# Editing a nanobody against DNA recombination-mediator protein A

The target is bacterial DNA recombination-mediator protein A, possibly a single domain of it: MEISYLKQYNSNYPLALTQRLSSNAPESISAIGNLDILRNRKIGLFCSVKCPGHLILKAYDLAQALRQDNITVISGFQSPVERDCLNILLRGSQPIIICLARSMENMRLKSEYKKPLSDGCLLLLSPFINKPIRPTTATTIYRNRIVASLADSIVIIHAEPNGRIEQLSHEISAWQKPLYTFESSANDNLIGIGAKSLSIDKLSGYE

The starting nanobody, numbered sequentially along its chain, is: QVQLVESGGGLVQPGRSLRLSCAASGYTLSSSINAWYRQAPGKQRELVASIIVSGRTKYADSVKGRFTISRDNGKNTVYLQMNSLKPEDTAVYYCNVGGNRYWGQGTQVTVSS

Backbone model:
Amino acid sequence: MEISYLKQYNSNYPLALTQRLSSNAPESISAIGNLDILRNRKIGLFCSVKCPGHLILKAYDLAQALRQDNITVISGFQSPVERDCLNILLRGSQPIIICLARSMENMRLKSEYKKPLSDGCLLLLSPFINKPIRPTTATTIYRNRIVASLADSIVIIHAEPNGRIEQLSHEISAWQKPLYTFESSANDNLIGIGAKSLSIDKLSGYE
Amino acid sequence: QVQLVESGGGLVQPGRSLRLSCAASGYTLSSSINAWYRQAPGKQRELVASIIVSGRTKYADSVKGRFTISRDNGKNTVYLQMNSLKPEDTAVYYCNVGGNRYWGQGTQVTVSS
């Protein structure tokens, strides 16, 4: 396992971070894996911890379609539905970016990441250099802003009303970044701010 | 500025072969997933074959055993060898790199008696 560092003002640092976060952009990002995945078109994936069952099923169908169409997915993969989607995606060979809410300090690499890393299909990122060694609410919120900044378009499976993902959705909308969700009364808060209806059949064409 | 230039398409009789090429500039093919997609008139674009950084390949069920994707890192070029062509292989074939970020303009393959 070899950790690389992407330092602000070096040519390998993603411009999307400084453009979206300005002075809040991290000075350095630690990385394990294939850095070239950052050049890919990326779909960001989010879901609140609480998620209605019918949207969970749609999320699994989405993850299978993303896998089949070789679409690069970036996420924290921390909430239950996000983790389930990661398990589905790891069965494929499409590129994946996992953004951590903790530093890589003393981190053990999960065994299921080893083959995708050696295949050049996985990139782990952290905006945290030395600490924390465990995710916190604050680092999770910041990590989600990093994911949203790096993604070219965003899919939110469900955002609990007045929760952290809904708050993030307002920032995504203010950036005028393409935002998609599933049509459901449970997602009226997202539709109300302009989220477009997701079509699984058209994933390779999304901007 | 990434450019992908496809070549090798054409009109062929069923059972014959074609080799498509995609030469890349501004992008190193060996460091990412490379793919061939195709789109027939009135149909959705579909993945035909892909090759990842380690060289492992994946194929649509409809082309397994007939098509082979390969990459020449020295020429920064990805190929699709298409054998035993059938009329249902008729489509515009597109080279794709960067996880659907960069697309060639497409090359027409027509299989017809």

All structures and binding changes described here are computational predictions, not experimental observations.

## Step 1: Y27F+R101I

If Y27F+R101I were adopted, would it be worth keeping for binding purposes?

Result: No, predicted binding declines sharply. In the starting design, the first baseline, CDR1 residue Y27 rests against target R39. R101 in CDR3 hydrogen-bonds to the backbone of target R39 and N40 and forms a salt bridge with target D152. The variant has no reliable modelled pose. Isoleucine cannot make those polar bonds, a plausible cause, but Y27F may contribute too.

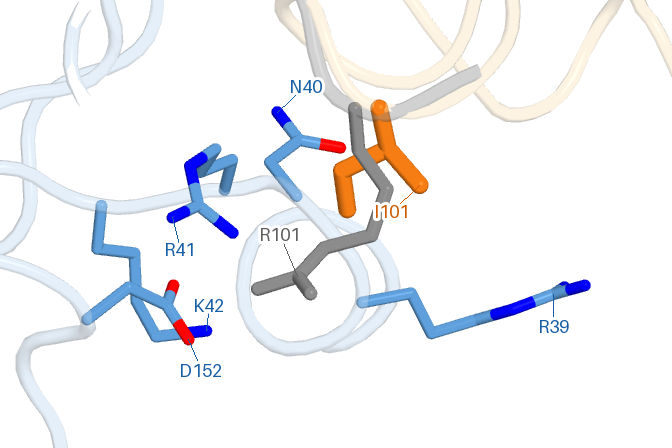
R101I near target R39, N40, R41, K42 and D152, with the old side chain gray, the new one orange and target residues blue. The close-ups each come from a single predicted structure, whose polar contacts are dashed; the text follows the consensus of the predictions, so the two can differ.

## Step 2: S50R+G98R

Is S50R+G98R a predicted upgrade over the baseline for binding?

Result: No, it is a large downgrade. In the baseline, S50 in CDR2 hydrogen-bonds to target N70, and G98 in CDR3 pairs backbone to backbone with target R41. The variant cannot be placed with confidence. Either arginine might crowd a site that holds a very small residue.

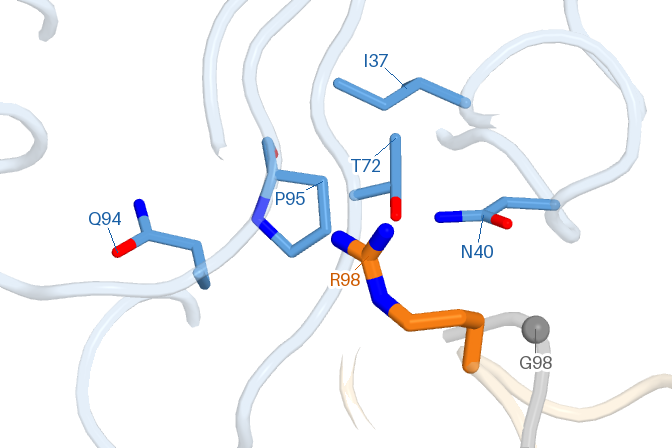
G98R laid onto the earlier design's pose, with target I37, N40, T72, Q94 and P95.

## Step 3: I52V+G98R

What is the best estimate of whether I52V+G98R strengthens, weakens or preserves binding?

Result: It weakens binding greatly, by this estimate, and leaves the pose uncertain. I52 in CDR2 lies against target D119 and C121, which a shorter valine may reach less well. G98R recurs from step 2, making it a suspect, though neither step isolates it.

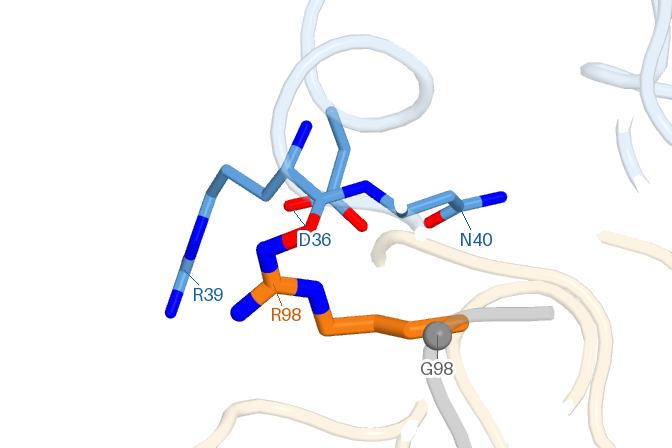
G98R beside target D36, R39 and N40.

## Step 4: G98L

Would G98L be worth keeping for binding?

Result: No, predicted binding falls steeply, and no dependable pose emerges. This time the loss belongs to position 98 alone. Glycine has no side chain to accommodate, which probably lets the binder's backbone come close enough to bond with that of target R41.

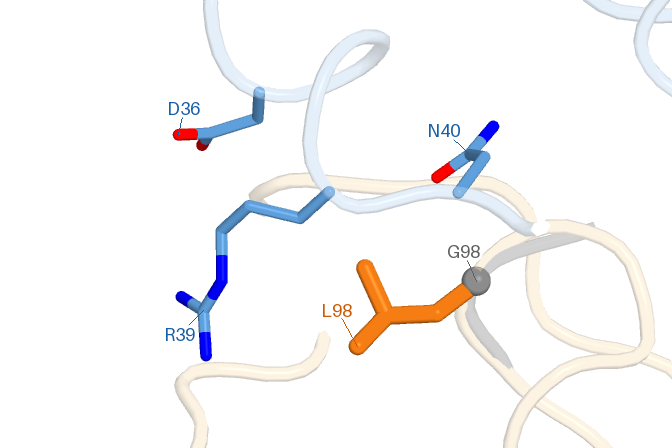
G98L beside target D36, R39 and N40.

## Step 5: I52K+R101Q

Does I52K+R101Q upgrade the baseline's predicted binding?

Result: No, it is a major downgrade, with no trustworthy pose. Lysine puts a charge where I52 offers a nonpolar surface to target D119 and C121. Glutamine can still donate hydrogen bonds but cannot replace R101's salt bridge to target D152. Either change could be responsible.

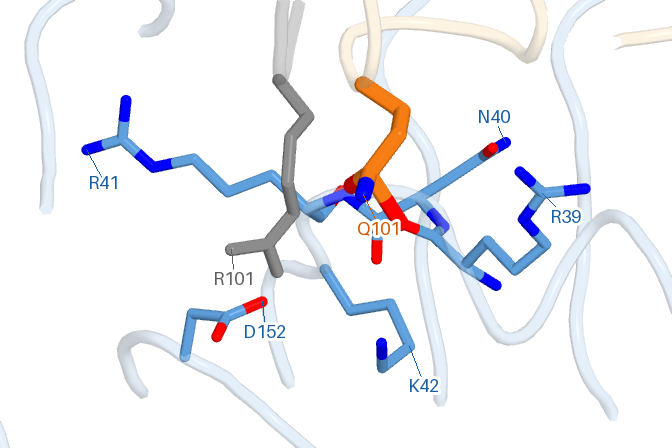
R101Q with target R39, N40, R41, K42 and D152.

## Step 6: G98A+N100G

Is G98A+N100G expected to strengthen, weaken or preserve binding?

Result: It is expected to weaken binding considerably. A98 keeps the backbone bond to target R41 and adds packing against target N40. In CDR3, N100 only grazes target R41, D69, N70, I71 and S204, and G100 brushes just R41. These small contact changes do not explain so large a loss.

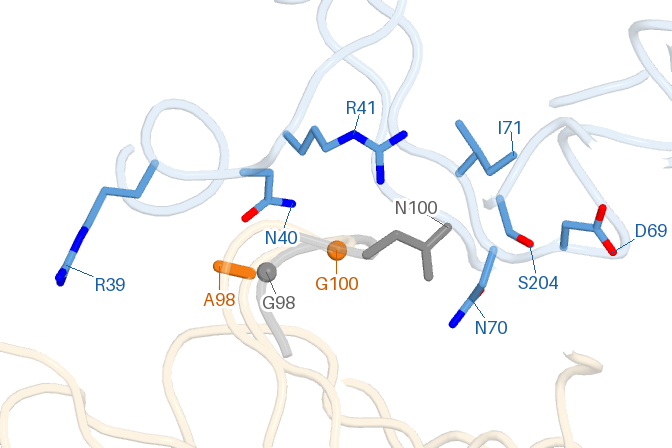
G98A+N100G with target R39, N40, R41, D69, N70, I71 and S204.

## Step 7: G98S

If G98S were adopted, would binding benefit?

Result: No, predicted binding drops heavily. S98 retains the backbone bond to target R41 and adds hydrogen bonds to target N40 and the backbone of R39 and N40, so the contacts alone would suggest a gain. Since both serine and leucine fare badly here, the loop may need glycine's backbone freedom as well as its small size.

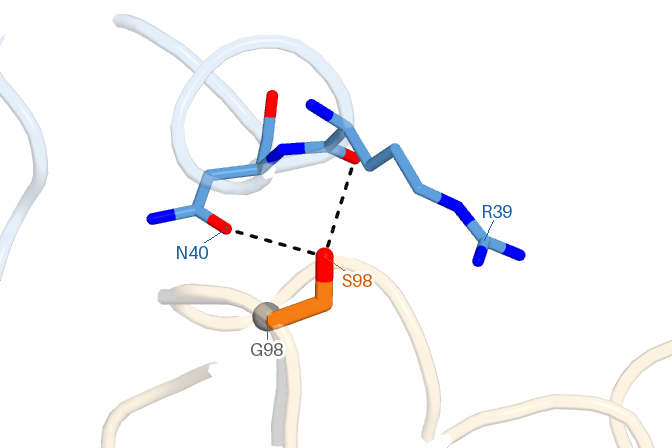
G98S next to target R39 and N40.

## Step 8: Y27A+N100Y

Is Y27A+N100Y an upgrade in modelled binding?

Result: No, it is a severe downgrade, and the binder's placement becomes unclear. Alanine removes the ring that Y27 lays against target R39, while tyrosine puts a rigid ring where N100 makes only glancing contact. Lost packing and new crowding are both possible, and this step cannot separate them.

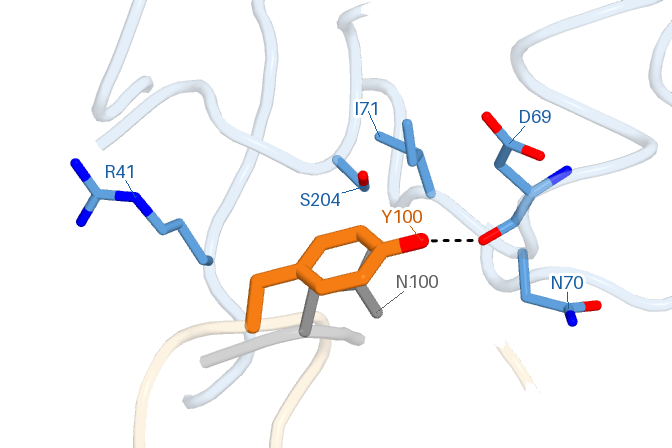
N100Y with target R41, D69, N70, I71 and S204.

## Step 9: I33L

By the best estimate, does I33L strengthen, weaken or preserve binding?

Result: It strengthens binding, by this estimate, and becomes the baseline. I33 in CDR1 packs against target N70 and P95, whereas L33 keeps only N70. Binder R101 also stops packing against target N40. The contacts do not account for the gain, though leucine, branching farther from the backbone, may fit with less strain.

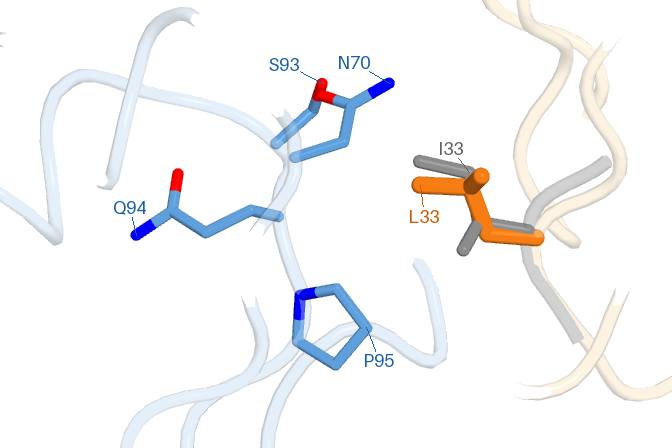
I33L with target N70, S93, Q94 and P95.

## Step 10: I52K

Would adopting I52K be worthwhile for binding?

Result: No, predicted binding declines steeply, and no convincing pose remains. In the current baseline, I52 nestles against target S93, D119 and C121. A lysine might seem a natural partner for the aspartate, but the site appears to favor compact nonpolar packing. This edit could by itself explain the loss in step 5.

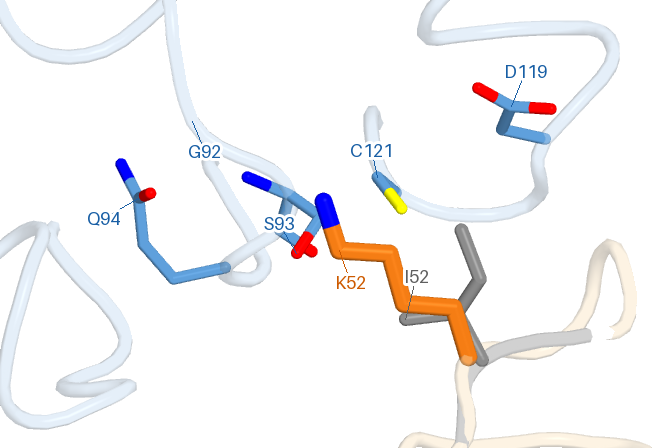
I52K laid onto the earlier design's pose, with target G92, S93, Q94, D119 and C121.

## Step 11: S31R+S32G

Is S31R+S32G a predicted upgrade over the baseline?

Result: Yes, it is an upgrade, and both CDR1 edits carry forward. R31 keeps the backbone bond to target N34 and the packing against target D36. It adds a further bond to N34 and replaces serine's hydrogen bond to D36 with a salt bridge. Position 32 has no steady target contact before or after. Elsewhere, binder R101 is no longer close to the like charge of target R41. Charge pairing is an appealing explanation, but glycine could also help by relaxing the loop.

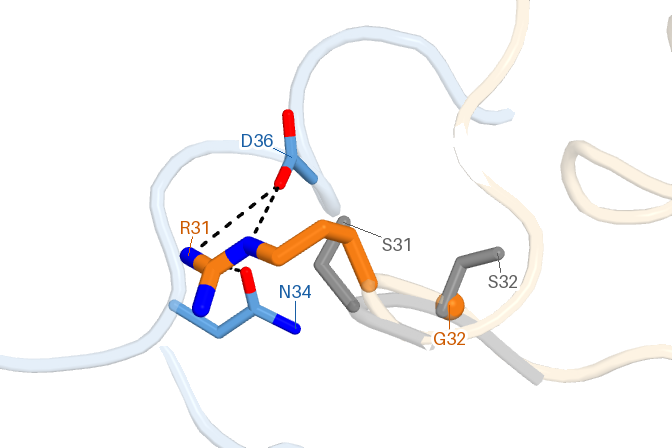
S31R+S32G with target N34 and D36.

## Step 12: I52A

Should I52A be expected to strengthen, weaken or preserve binding?

Result: It weakens binding markedly, by this estimate. Where I52 packs against target S93, D119 and C121, alanine only skims S93. Binder S54 loses its hydrogen bond to target D119, and binder R101 loses its bond to the backbone of target N40. Isoleucine's bulk seems to fill this site and steady the contacts around it.

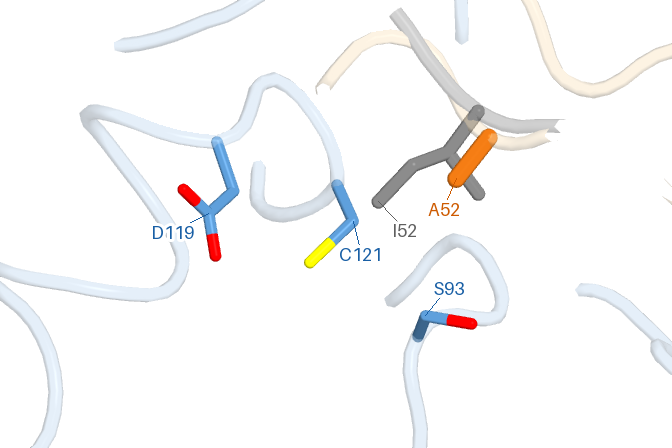
I52A with target S93, D119 and C121.

## Step 13: L33I+I52F

If L33I+I52F were adopted, would it be worth keeping?

Result: No, predicted binding declines. Position 33 touches target N70 either way. F52 keeps target S93 but trades D119 and C121 for N70 and Q94. Binder S54 and R56 lose their hydrogen bond and salt bridge to target D119, and framework Y37 loses its bond to the backbone of target D69. The ring may displace CDR2, although L33I also undoes an earlier gain.

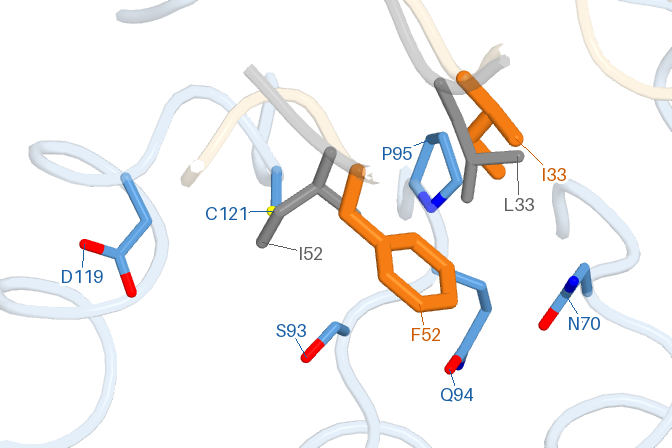
L33I+I52F with target N70, S93, Q94, P95, D119 and C121.

## Step 14: N100R

For predicted binding, is N100R an upgrade?

Result: Yes, it is an upgrade and becomes the baseline. N100 only brushes target R41, I71 and S204, while R100 packs against I71 and S204 and hydrogen-bonds to the backbone of target L203. Arginine's long, flexible chain and polar tip probably bridge a gap that asparagine cannot. The gain comes even though binder R31 loses its salt bridge to target D36.

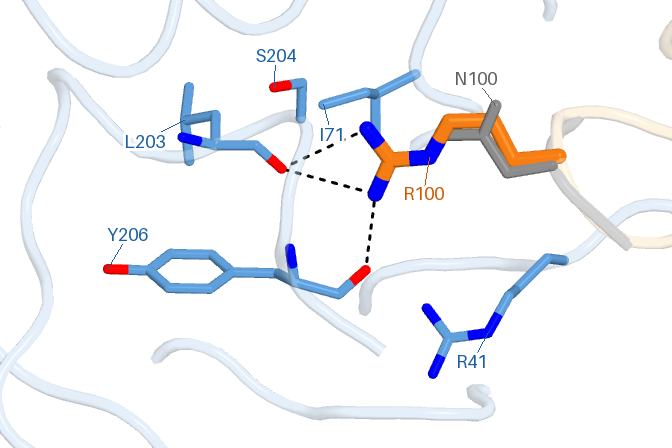
N100R with target R41, I71, L203, S204 and Y206.

## Step 15: V53L

What is the best estimate for V53L: stronger, weaker or unchanged binding?

Result: Much weaker, by this estimate. Both valine and leucine at this CDR2 position rest on target G120, and binder R101 regains packing against target N40. The contacts leave the loss unexplained. Packing against a glycine means lying close to the target's backbone, where a longer side chain may fit poorly.

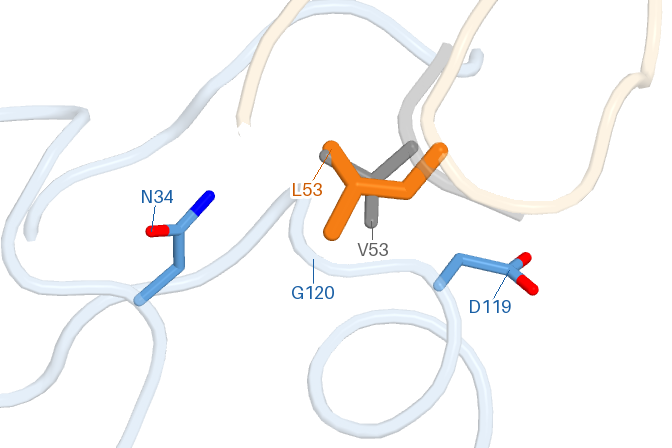
V53L with target N34, D119 and G120.

## Step 16: S54L+R56L

Would S54L+R56L be worth keeping for binding?

Result: No, predicted binding falls sharply, with no credible pose. In CDR2, S54 hydrogen-bonds to target D119 and R56 forms a salt bridge with it. Leucines can do neither. Removing R56's positive charge from beside target K115 could ease repulsion, but leaving the aspartate without these partners probably costs more.

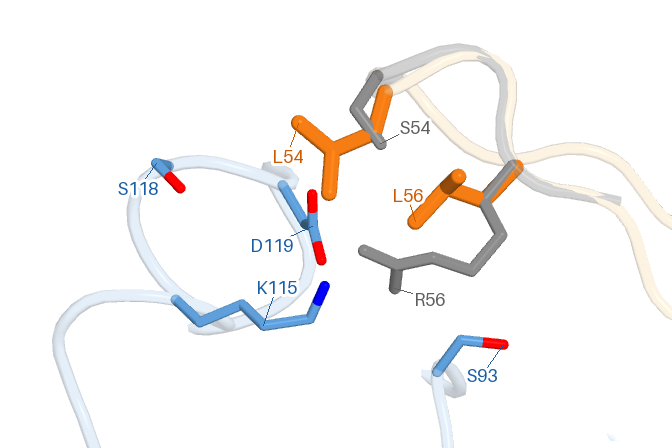
S54L+R56L laid onto the earlier design's pose, with target S93, K115, S118 and D119.

## Step 17: L33Y+I52L

Is L33Y+I52L an upgrade over the baseline in computed binding?

Result: No, it is a large downgrade. L52 touches the same target residues as I52, and Y33 adds a hydrogen bond to its packing on target N70. However, binder S50 and K58 lose their bonds to N70, and binder Y37 loses its bond to the backbone of target D69. Tyrosine may disrupt this network, though a cost from I52L cannot be excluded.

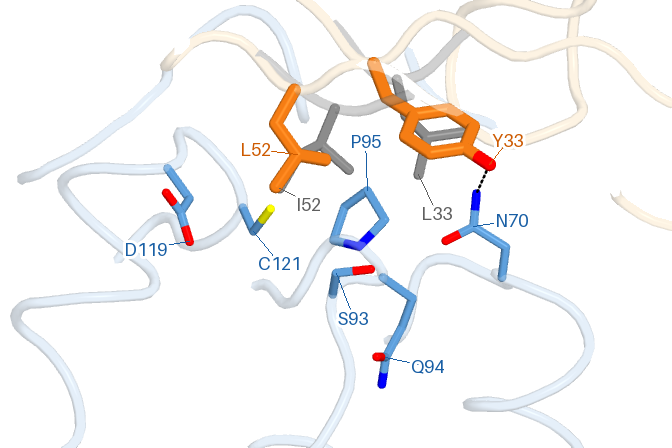
L33Y+I52L with target N70, S93, Q94, P95, D119 and C121.

## Step 18: R31Q+R101S

Does R31Q+R101S strengthen, weaken or preserve binding, by the best estimate?

Result: It weakens binding, by this estimate. Q31 keeps R31's contacts with target N34 and D36. S101 bonds to the backbone of target R41, but gives up arginine's bonds to the R39 and N40 backbone and its salt bridge to target D152. Binder G98 switches its backbone bond from target R41 to N40, and binder S50 lets go of target N70. The rearrangement points toward R101S, without isolating it.

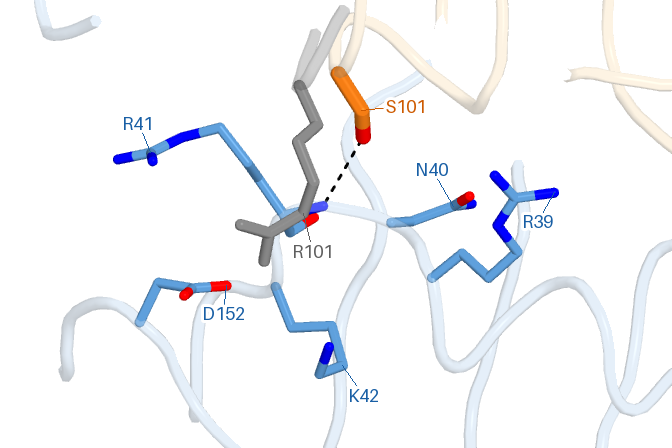
R101S with target R39, N40, R41, K42 and D152.

## The best design and what the target wants

The best design is the baseline from step 14, carrying S31R+S32G+I33L+N100R. It has a confidently modelled interface and is predicted to bind far better than the start.

Its sequence is: QVQLVESGGGLVQPGRSLRLSCAASGYTLSRGLNAWYRQAPGKQRELVASIIVSGRTKYADSVKGRFTISRDNGKNTVYLQMNSLKPEDTAVYYCNVGGRRYWGQGTQVTVSS

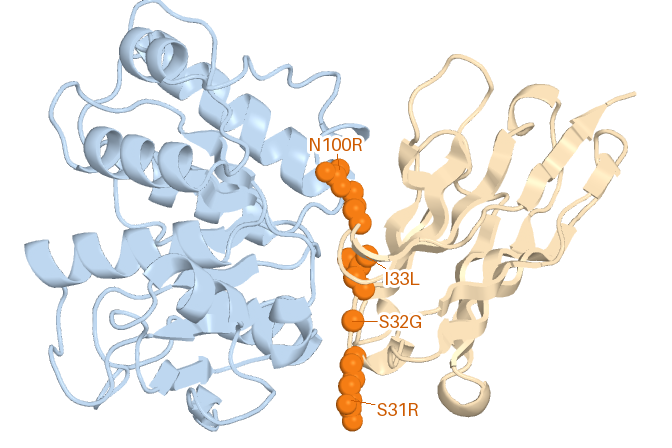
The whole final complex, with the target pale blue, the binder pale orange and the side chains that differ from the start as orange spheres.

In CDR3, the predictions favor glycine at 98 against the backbone of target R41, with a long, positive side chain on each of positions 100 and 101. R100 reaches target I71, L203 and S204, while R101 links the R39 and N40 backbone to D152, although its replacements are only tested alongside other edits.

In CDR2, they favor compact, branched, nonpolar residues: I52 against target S93, D119 and C121, and V53 against G120. Target D119 appears to want polar partners, supplied by S54 and R56.

In CDR1, they favor R31 with G32 near target N34 and D36, and leucine at 33 against target N70. That leucine leaves intact the hydrogen bonds from binder S50 and K58 to N70, and from binder Y37 to the backbone of target D69.

The predictions argue against a side chain at 98, a lysine or alanine at 52, a longer residue at 53, and leucines at 54 and 56 together. Added hydrogen bonds alone do not assure better predicted binding, especially when they come at the expense of existing ones.